Mutations in an antibody Fv against Wolbachia RsfS

Target, the ribosomal silencing factor RsfS from Wolbachia: MEFIKDRIKSIIDQNKGHNIITFDVGDRTIIAKHIVIASGDSNRHVKALAEHIVKDLKRYYKIEIEGMHDGNWVVLSFQDIMVHIFKPEVREYYKIEALWQ

Starting Fv, numbered sequentially along each chain: VH: EVQLLESGGGLVQPGGSLRLSCAASGFTFKTYLMSWVRQAPGKGLEWVSSITTPRDSTYYADSVKGRFTISRDNSKNTLYLQMNSLRAEDTAVYYCARGESPYGPGPDGMDVWGQGTTVTVSS VL: QAVLTQPASLSASPGASASLTCTLRSGISVGSRNIYWYQQKPGSPPQYLLRYYSDSNKQQGSGVPSRFSGSKDASANAGILLISGLQSEDEADYYCMIWHDRAGVFGGGTKLTVL

Here is the predicted structure of the unmutated complex.
């Protein structure tokens, strides 16, 4: 699990995603044990970041995806990991990382 | 207006089966964690089951594991609870409840509840 | 041993404050968990009041008056619901809840009487 989280962060970083932050949340919710939050520069970039993660991991995991159509906020879920990729203004509006700090 | 409406309760004999439904409206159903919570007559609240999103992982109280199955149909905005091998201790009002935020990066409390549907298991 | 323990009943006067406790079992730390609070009046479903994790990480339920607040007592390993300026409509059952070991867990509930 720790290695999968680091792999996701590396994929995002290598593809110029930014403001990557992670939380260990297993004591606080049943939705995941690990949450990764990152930003892309545009709808197209957000979708591309999500696509890179899916391409790398789909051989090993069934990945559920929401929000890919419009690219404002894409959510990937597999194992005990949830990944949120936002446009910056959408991330600022929802402020979801504050809920885990 | 966000609403949850349970149905499918009734009187059933021990060992019988029932399927509960919860019709959701006023929000984007597919993005929320959904739960069933029950309350036996004169007793407190007992969490029964939850289903997450988008992965649809399912979780159950030990008292119902192997007998109850939670599911959802996002095209119909409906949550289900299939209850098999019913016992007298399953007698309760069953509530449908919604998690507090979409896509659950927030800490999912149960912010909207239905009115409940009554299940009575008796000979 | 119950995961969450609440006193069965509590009485307080109108205008006073009530402090409702939710004690976690030894070995389950209050500090690492959200504490959720629900109010239930006779014949009605529960209603969400608030969530407390820390002073900088908490949430009031929609329409819930600010006189309802949450806190934690780390030395007692307990979540606390404080209701100030008690009103007659605050008479209800109050439940705490946590997520623990992939399950939701409710306390037994406290019946608050406003006399």
């Amino acid at each position: 699990m720790e290695f999968i989280k680091d792999r996701i962060k590396s994929i995002i970083d290598q593809n110029k995603g930014h403001n990557i932050i992670t939380f260990d949340v297993g004591d606080r919710t049943i939705i995941a044990k690990h949450i990764v939050i990152a930003s892309g520069d545009s709808n197209r970039h957000v979708k591309a970041l999500a696509e890179h993660i899916v391409k790398d991991l789909k051989r090993y995991y069934k990945i559920e995806i929401e929000g890919m159509h419009d690219g404002n906020w894409v959510v990937l879920s597999f194992q005990d990991i949830m990944v949120h990729i936002f446009k910056p203004e959408v991330r600022e509006y929802y402020k979801i990382e504050a809920l885990w700090q | 207006e966000v609403q949850l409406l349970e149905s499918g309760g009734g009187l059933v004999q021990p060992g019988g089966s029932l399927r509960l439904s919860c019709a959701a409206s006023g929000f984007t159903f597919k993005t929320y964690l959904m739960s069933w919570v029950r309350q036996a007559p004169g007793k407190g609240l007992e969490w029964v089951s939850s289903i997450t999103t988008p992965r649809d992982s399912t979780y159950y109280a030990d008292s119902v594991k192997g007998r109850f199955t939670i599911s959802r149909d996002n095209s119909k905005n409906t949550l289900y609870l299939q209850m098999n091998s019913l016992r007298a201790e399953d007698t309760a009002v069953y509530y449908c409840a919604r998690g507090e935020s979409p896509y659950g990066p927030g800490p999912d409390g149960m912010d909207v509840w239905g009115q409940g549907t009554t299940v009575t298991v008796s000979s | 041993q119950a995961v969450l323990t609440q006193p069965a009943s509590l009485s307080a006067s109108p205008g006073a404050s009530a402090s409702l406790t939710c004690t976690l079992r030894s070995g389950i730390s209050v500090g690492s968990r959200n504490i959720y609070w629900y109010q239930q009046k006779p014949g009605s479903p529960p209603q969400y009041l608030l969530r407390y994790y820390s002073d900088s990480n908490k949430q009031q339920g929609s329409g819930v008056p600010s006189r309802f607040s949450g806190s934690k007592d780390a030395s007692a390993n307990a979540g606390i619901l404080l209701i100030s300026g008690l009103q007659s409509e605050d008479e209800a059952d109050y439940y705490c809840m946590i997520w623990h070991d992939r399950a939701g867990v409710f306390g037994g509930g406290t019946k608050l009487t406003v006399l």

All structures and binding effects here were computed, and would need experiments to confirm them.

1. Heavy-chain L33I with light-chain N57M was likely a setback. In the parent, heavy-chain L33 in CDR-H1 rested on target I30, and light-chain N57 in CDR-L2 hydrogen-bonded to the backbone of target L99 and Q101. Methionine lacks the amide for such bonding, but the variant could not be placed reliably on the target, so the cause stayed open. The starting design remained the parent.

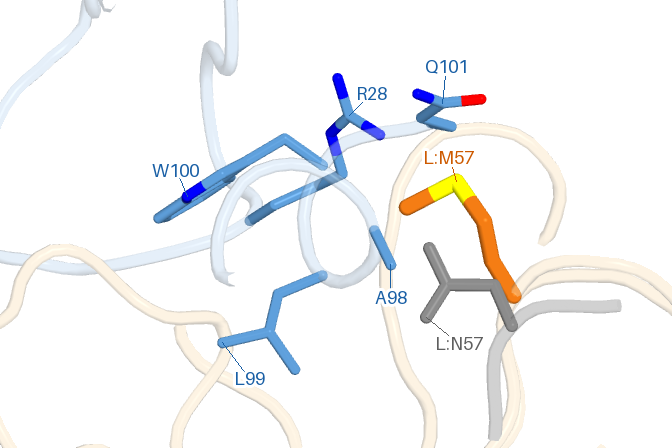
Light-chain N57M, with the old side chain in gray, the new one in orange, and target R28, A98, L99, W100 and Q101 in blue. Here and below, any dashes link polar atoms that lie close in one sampled model; the text follows the consensus of the predictions, so the two can differ.

2. When heavy-chain R55K and light-chain N57T were modeled, the complex was destabilized. Heavy-chain R55 in CDR-H2 had lain against target E64 and Q79 and hydrogen-bonded to the Q79 backbone. Lysine keeps the charge and threonine stays polar, but each has less reach than the residue it replaced. No trustworthy pose emerged to show whether that mattered.

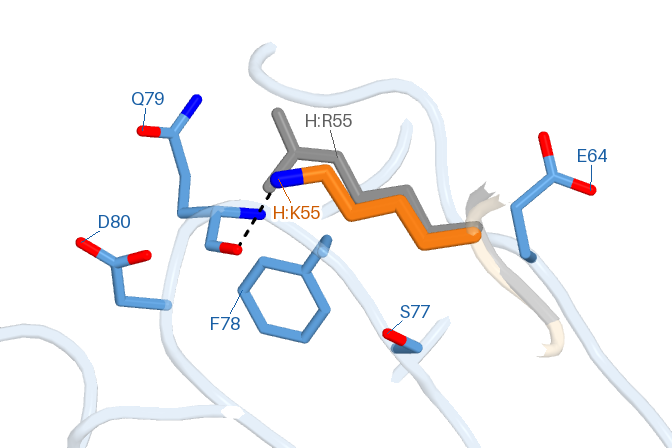
Heavy-chain R55K beside target E64, S77, F78, Q79 and D80.

3. Binding-wise, the variant with heavy-chain D108P and light-chain N57L was predicted to be impaired. Heavy-chain D108 in CDR-H3 had only grazed target T29 and I31. Proline could have altered that loop's shape, and leucine could not supply the asparagine's side-chain hydrogen bonds, but the binding geometry was too uncertain to check either idea.

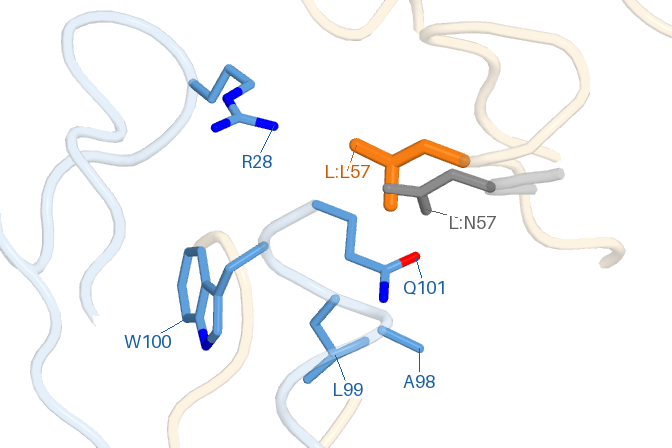
Light-chain N57L near target R28 and A98 through Q101.

4. Per the model, heavy-chain P54K with heavy-chain G106M probably lowered affinity. P54 in CDR-H2 had packed against target E66 and S77, while G106 in CDR-H3 brushed target T29, I31, L99 and W100. Proline and glycine often set a loop's conformation, so long replacements may have disturbed it, though there was no dependable structure to inspect.

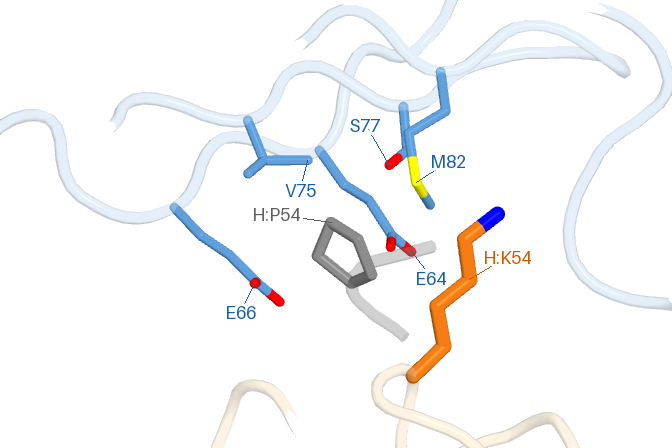
Heavy-chain P54K among target E64, E66, V75, S77 and M82.

5. With heavy-chain Y103L and light-chain Y53L, the interface was likely worse than the parent's. Heavy-chain Y103 in CDR-H3 had covered target E66, W73 and V75, and light-chain Y53 in CDR-L2 had leaned on target R28. Losing the flat aromatic rings was a plausible cost, but the leucines' contacts could not be established.

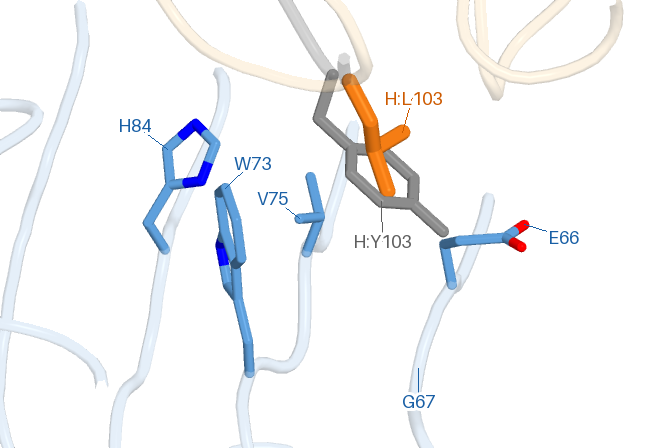
Heavy-chain Y103L with target E66, G67, W73, V75 and H84.

6. Light-chain R33Y with light-chain R102G was likely a step backward. R33 in CDR-L1 had formed a salt bridge with target D27. R102 in CDR-L3 had paired with target D80, while also sitting near the like charge of target K33. Removing the positive partners of those acids may have outweighed any relief from repulsion, although the variant's placement was unresolved.

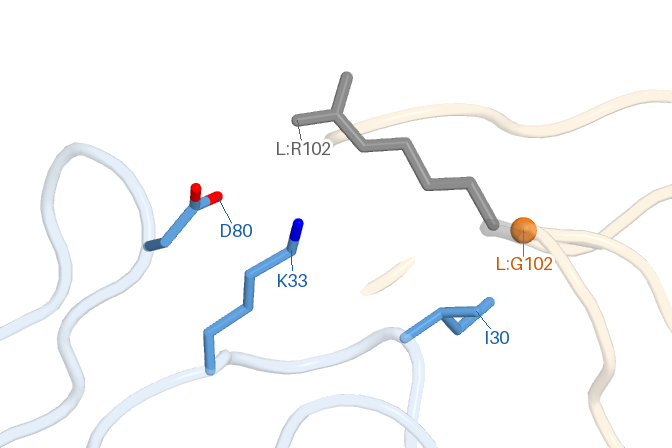
Light-chain R102G near target I30, K33 and D80.

7. When heavy-chain R55Y and P107V were modeled, the complex became less stable. Tyrosine removed a positive charge beside target E64, and valine replaced a CDR-H3 proline that had rested on target L99. With no credible pose, neither mutation could be singled out. The parent was still the starting design.

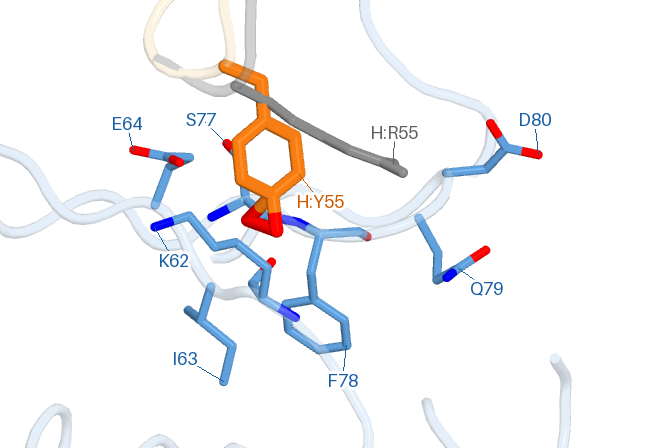
Heavy-chain R55Y beside target K62 through E64 and S77 through D80.

8. In predicted binding, the variant with heavy-chain T53R and P105L was greatly improved. P105 in CDR-H3 had packed against target H84 and I96. Leucine kept those contacts and the backbone hydrogen bond to target W100, and also reached target W73, F86 and Y94, apparently filling a largely aromatic pocket more completely. In CDR-H2, T53 had only skimmed target M82, whereas arginine formed a salt bridge with target E66 as heavy-chain K30 lost its own. That exchange of partners made the leucine the likelier source of the gain, though neither mutation was tested alone. This variant became the parent.

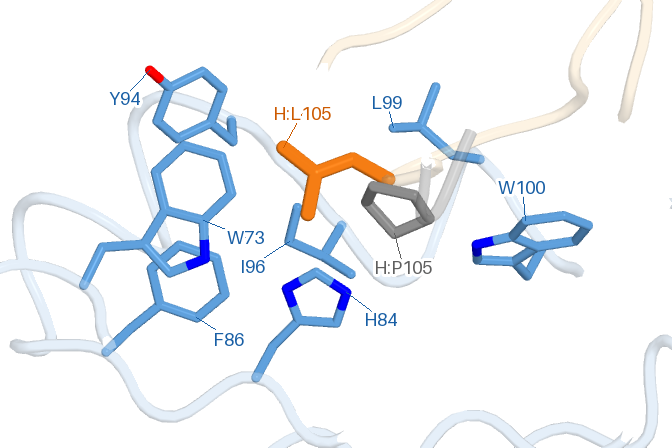
Heavy-chain P105L among target W73, H84, F86, Y94, I96, L99 and W100.

9. According to the model, heavy-chain G104F with light-chain A103W probably reduced affinity. The CDR-H3 glycine had lightly touched target I31, I35 and W100. Phenylalanine packed against target W73, but heavy-chain L105 lost target H84 and heavy-chain T52 lost target I31, suggesting that the ring displaced its neighbors. In CDR-L3, tryptophan found no stable contact where alanine had grazed target I30. New light-chain contacts with target R28 and K33 did not appear to compensate, and the parent was kept.

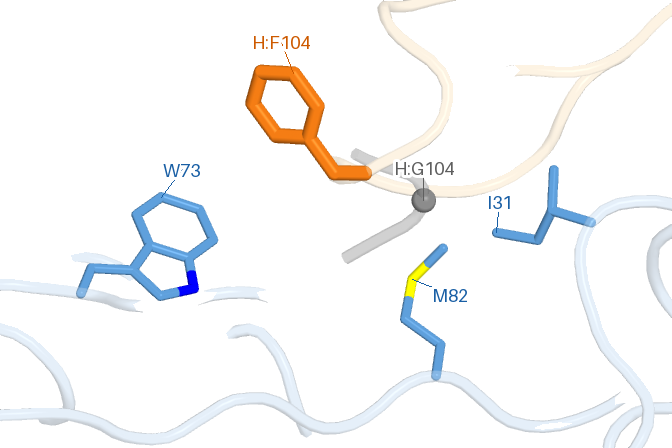
Heavy-chain G104F with target I31, W73 and M82.

10. For heavy-chain L33S and Y103L with light-chain R33K, the interface was likely poorer than the parent's. Serine gave up the light touch of heavy-chain L33 on target I30 and I31. Heavy-chain L103 met target W73 and Y94 but lost the tyrosine's packing on target E66 and V75, along with its hydrogen bond to E66, which leucine's side chain cannot make. Light-chain K33 bonded to the backbone of target D27 without the former salt bridge, and light-chain S32 let go of D27. None of the mutations was retained.

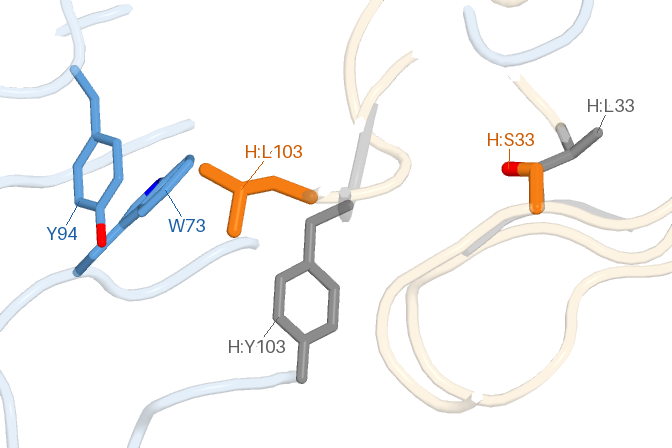
Heavy-chain Y103L and L33S with target W73 and Y94, the old binder laid onto the new pose.

11. Heavy-chain L105I with light-chain N57L and W99N was likely a setback. Isoleucine stayed in the pocket, trading target Y94 for I37 and L99. Light-chain L57 exchanged a hydrogen bond to the target Q101 backbone for packing on W100 and Q101. Light-chain W99 in CDR-L3 had spanned target R28, T29 and I30, while the smaller asparagine reached only T29. That lost coverage was a plausible cause, though light-chain S32 also parted from target D27. The parent stood.

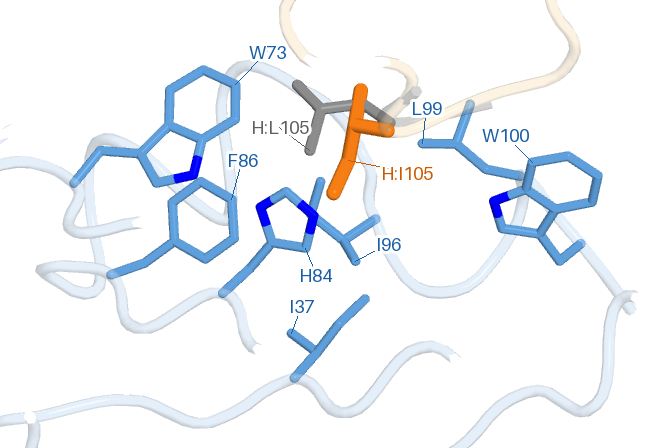
Heavy-chain L105I among target I37, W73, H84, F86, I96, L99 and W100.

12. When light-chain R33K and A103L were modeled, the complex was stabilized. Lysine hydrogen-bonded to the backbone of target D27 and, unlike in variant 10, preserved the salt bridge. Leucine, like alanine, only brushed target I30. Light-chain H100 replaced light-chain S32 as a hydrogen-bond partner of D27, light-chain Y53 bonded to target R28, and heavy-chain T52 gained target I30. A better fit around this target loop may have explained the gain, and both mutations were carried forward.

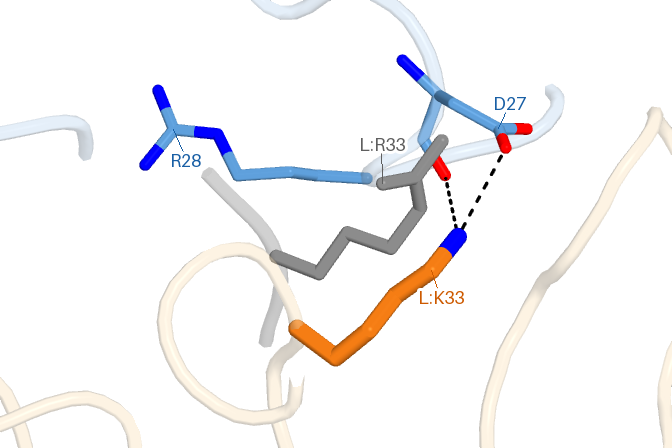
Light-chain R33K beside target D27 and R28.

13. Binding-wise, the variant with heavy-chain Y103K and P107I was computed to be weaker. Lysine still lay along target W73 and V75, but it lost the tyrosine's hold on target E66 and formed no salt bridge there despite its complementary charge. Isoleucine did not maintain the proline's contact with target W100, and heavy-chain packing on target I31 also fell away. Both mutations were dropped.

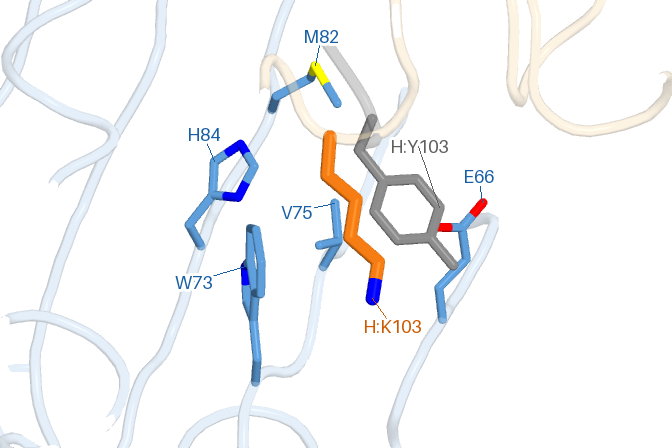
Heavy-chain Y103K with target E66, W73, V75, M82 and H84.

14. Per the model, light-chain N57L with light-chain H100Y probably left affinity about the same. N57 only skimmed the target's C-terminal end in this parent, and leucine settled against target A98, W100 and Q101. In CDR-L3, tyrosine lost the histidine's hydrogen bond to target D27, and neighboring light-chain D101 lost its backbone bond to the same residue. Gains and losses may have canceled, and the parent was unchanged.

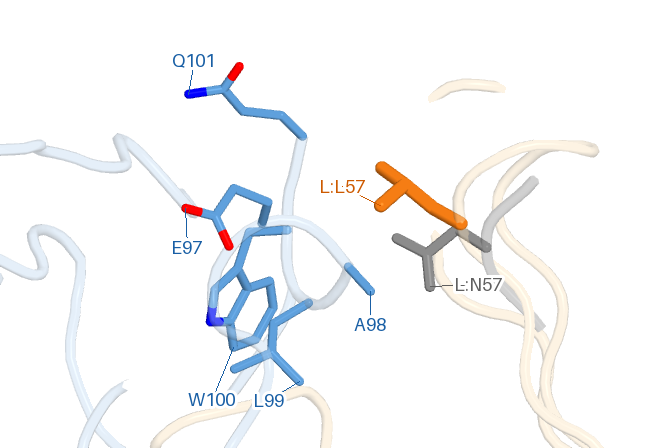
Light-chain N57L alongside target E97 through Q101.

15. With heavy-chain K30Y and P54Y plus light-chain N57M, the interface was likely far worse than the parent's. Heavy-chain position 30 in CDR-H1 made only slight contact with target E66 before and after. P54 had fitted against target E64, E66, V75 and S77, while tyrosine kept only E66 and S77. Methionine gained packing on target W100 and Q101, but heavy-chain L33 and T52 lost theirs on the target I30–I31 patch. The bulky ring at position 54 may have shifted the heavy chain. The variant was discarded.

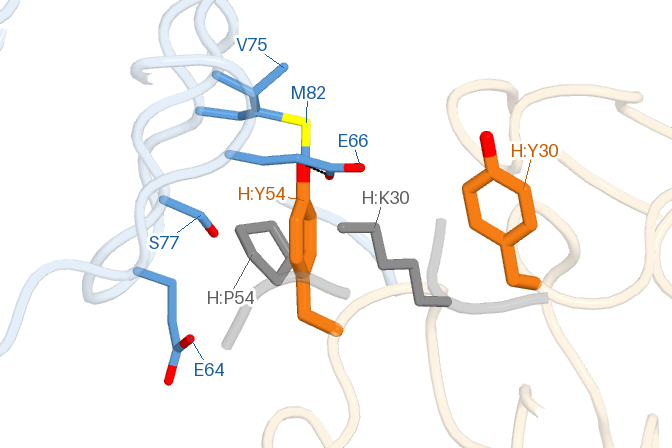
Heavy-chain P54Y and K30Y near target E64, E66, V75, S77 and M82.

16. Heavy-chain R53T with light-chain N34T and Y53F was likely an improvement. The restored heavy-chain threonine only grazed target I31 and M82, and the salt bridge with target E66 returned to heavy-chain K30, suggesting that the arginine had been dispensable. Light-chain F53 lost the hydrogen bond to target R28 but kept its packing there and added target Q101. In CDR-L1, threonine had no lasting contact where asparagine had brushed R28. These modest changes did not clearly explain the gain. All three mutations passed into the new parent.

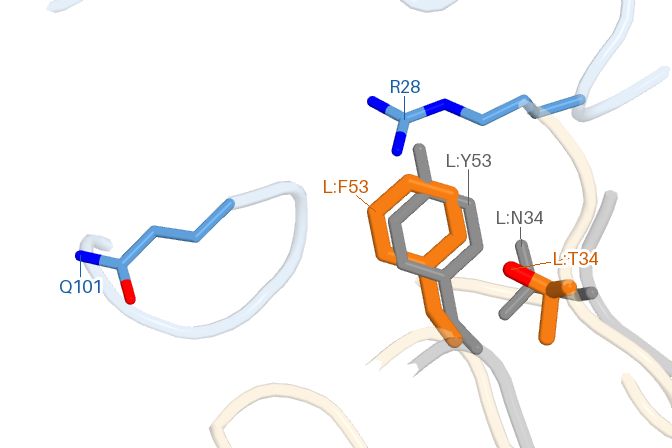
Light-chain Y53F and N34T with target R28 and Q101.

17. When heavy-chain Y59F and P102S were modeled, the complex was destabilized. Phenylalanine in CDR-H2 rested on target I30 as tyrosine had. In CDR-H3, proline had contacted target W73 and Y94, whereas serine kept only W73, perhaps because it offered less nonpolar surface and rigidity. Heavy-chain P54 also lost target M82, and light-chain K33 lost its salt bridge with target D27. Neither mutation was kept.

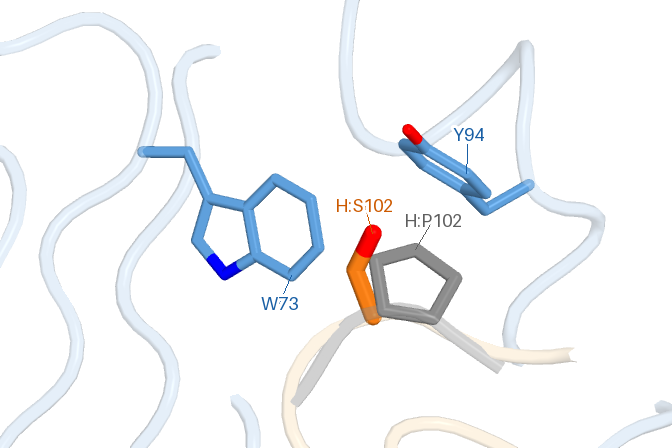
Heavy-chain P102S beside target W73 and Y94.

Variant 16 was the best design, with a confidently modeled interface and much better predicted binding than the start. It carried heavy-chain P105L and light-chain R33K, N34T, Y53F and A103L.

Final sequence: VH: EVQLLESGGGLVQPGGSLRLSCAASGFTFKTYLMSWVRQAPGKGLEWVSSITTPRDSTYYADSVKGRFTISRDNSKNTLYLQMNSLRAEDTAVYYCARGESPYGLGPDGMDVWGQGTTVTVSS VL: QAVLTQPASLSASPGASASLTCTLRSGISVGSKTIYWYQQKPGSPPQYLLRYFSDSNKQQGSGVPSRFSGSKDASANAGILLISGLQSEDEADYYCMIWHDRLGVFGGGTKLTVL

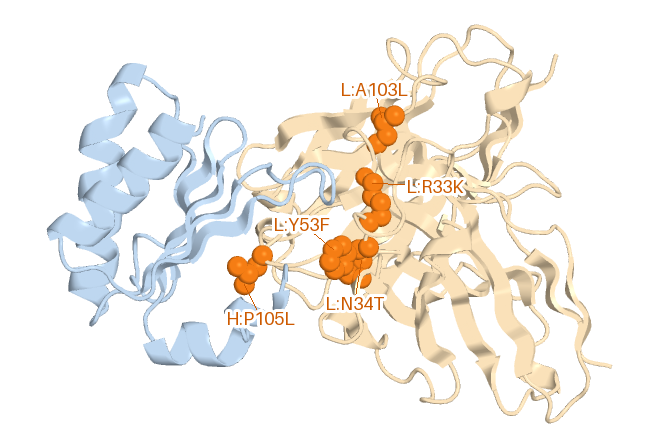
The whole final complex, with the target in pale blue, the binder in pale orange and side chains that differ from the start as orange spheres.

Because mutations always came in groups, preferences at single positions remained inferences. The predictions favored leucine at heavy-chain 105, in the pocket lined by target W73, H84, F86, Y94 and I96, and tyrosine at heavy-chain 103, where it could both pack on target W73 and V75 and bond to E66. They favored compact prolines at heavy-chain 54, 102 and 107, and coverage of target T29 through I31 by heavy-chain L33, T52 and Y59 and light-chain W99.

The target's acids were best matched by positive side chains: light-chain K33 at D27, light-chain R102 at D80, heavy-chain K30 at E66 and heavy-chain R55 beside E64. An aromatic ring at light-chain 53 suited target R28, while hydrophobic replacements at light-chain 57 brought no evident benefit. The predictions disfavored variants that put bulk at heavy-chain 54, 104 or 106, replaced the rings of heavy-chain Y103 or light-chain W99, or removed the positive charges facing target D27 and D80.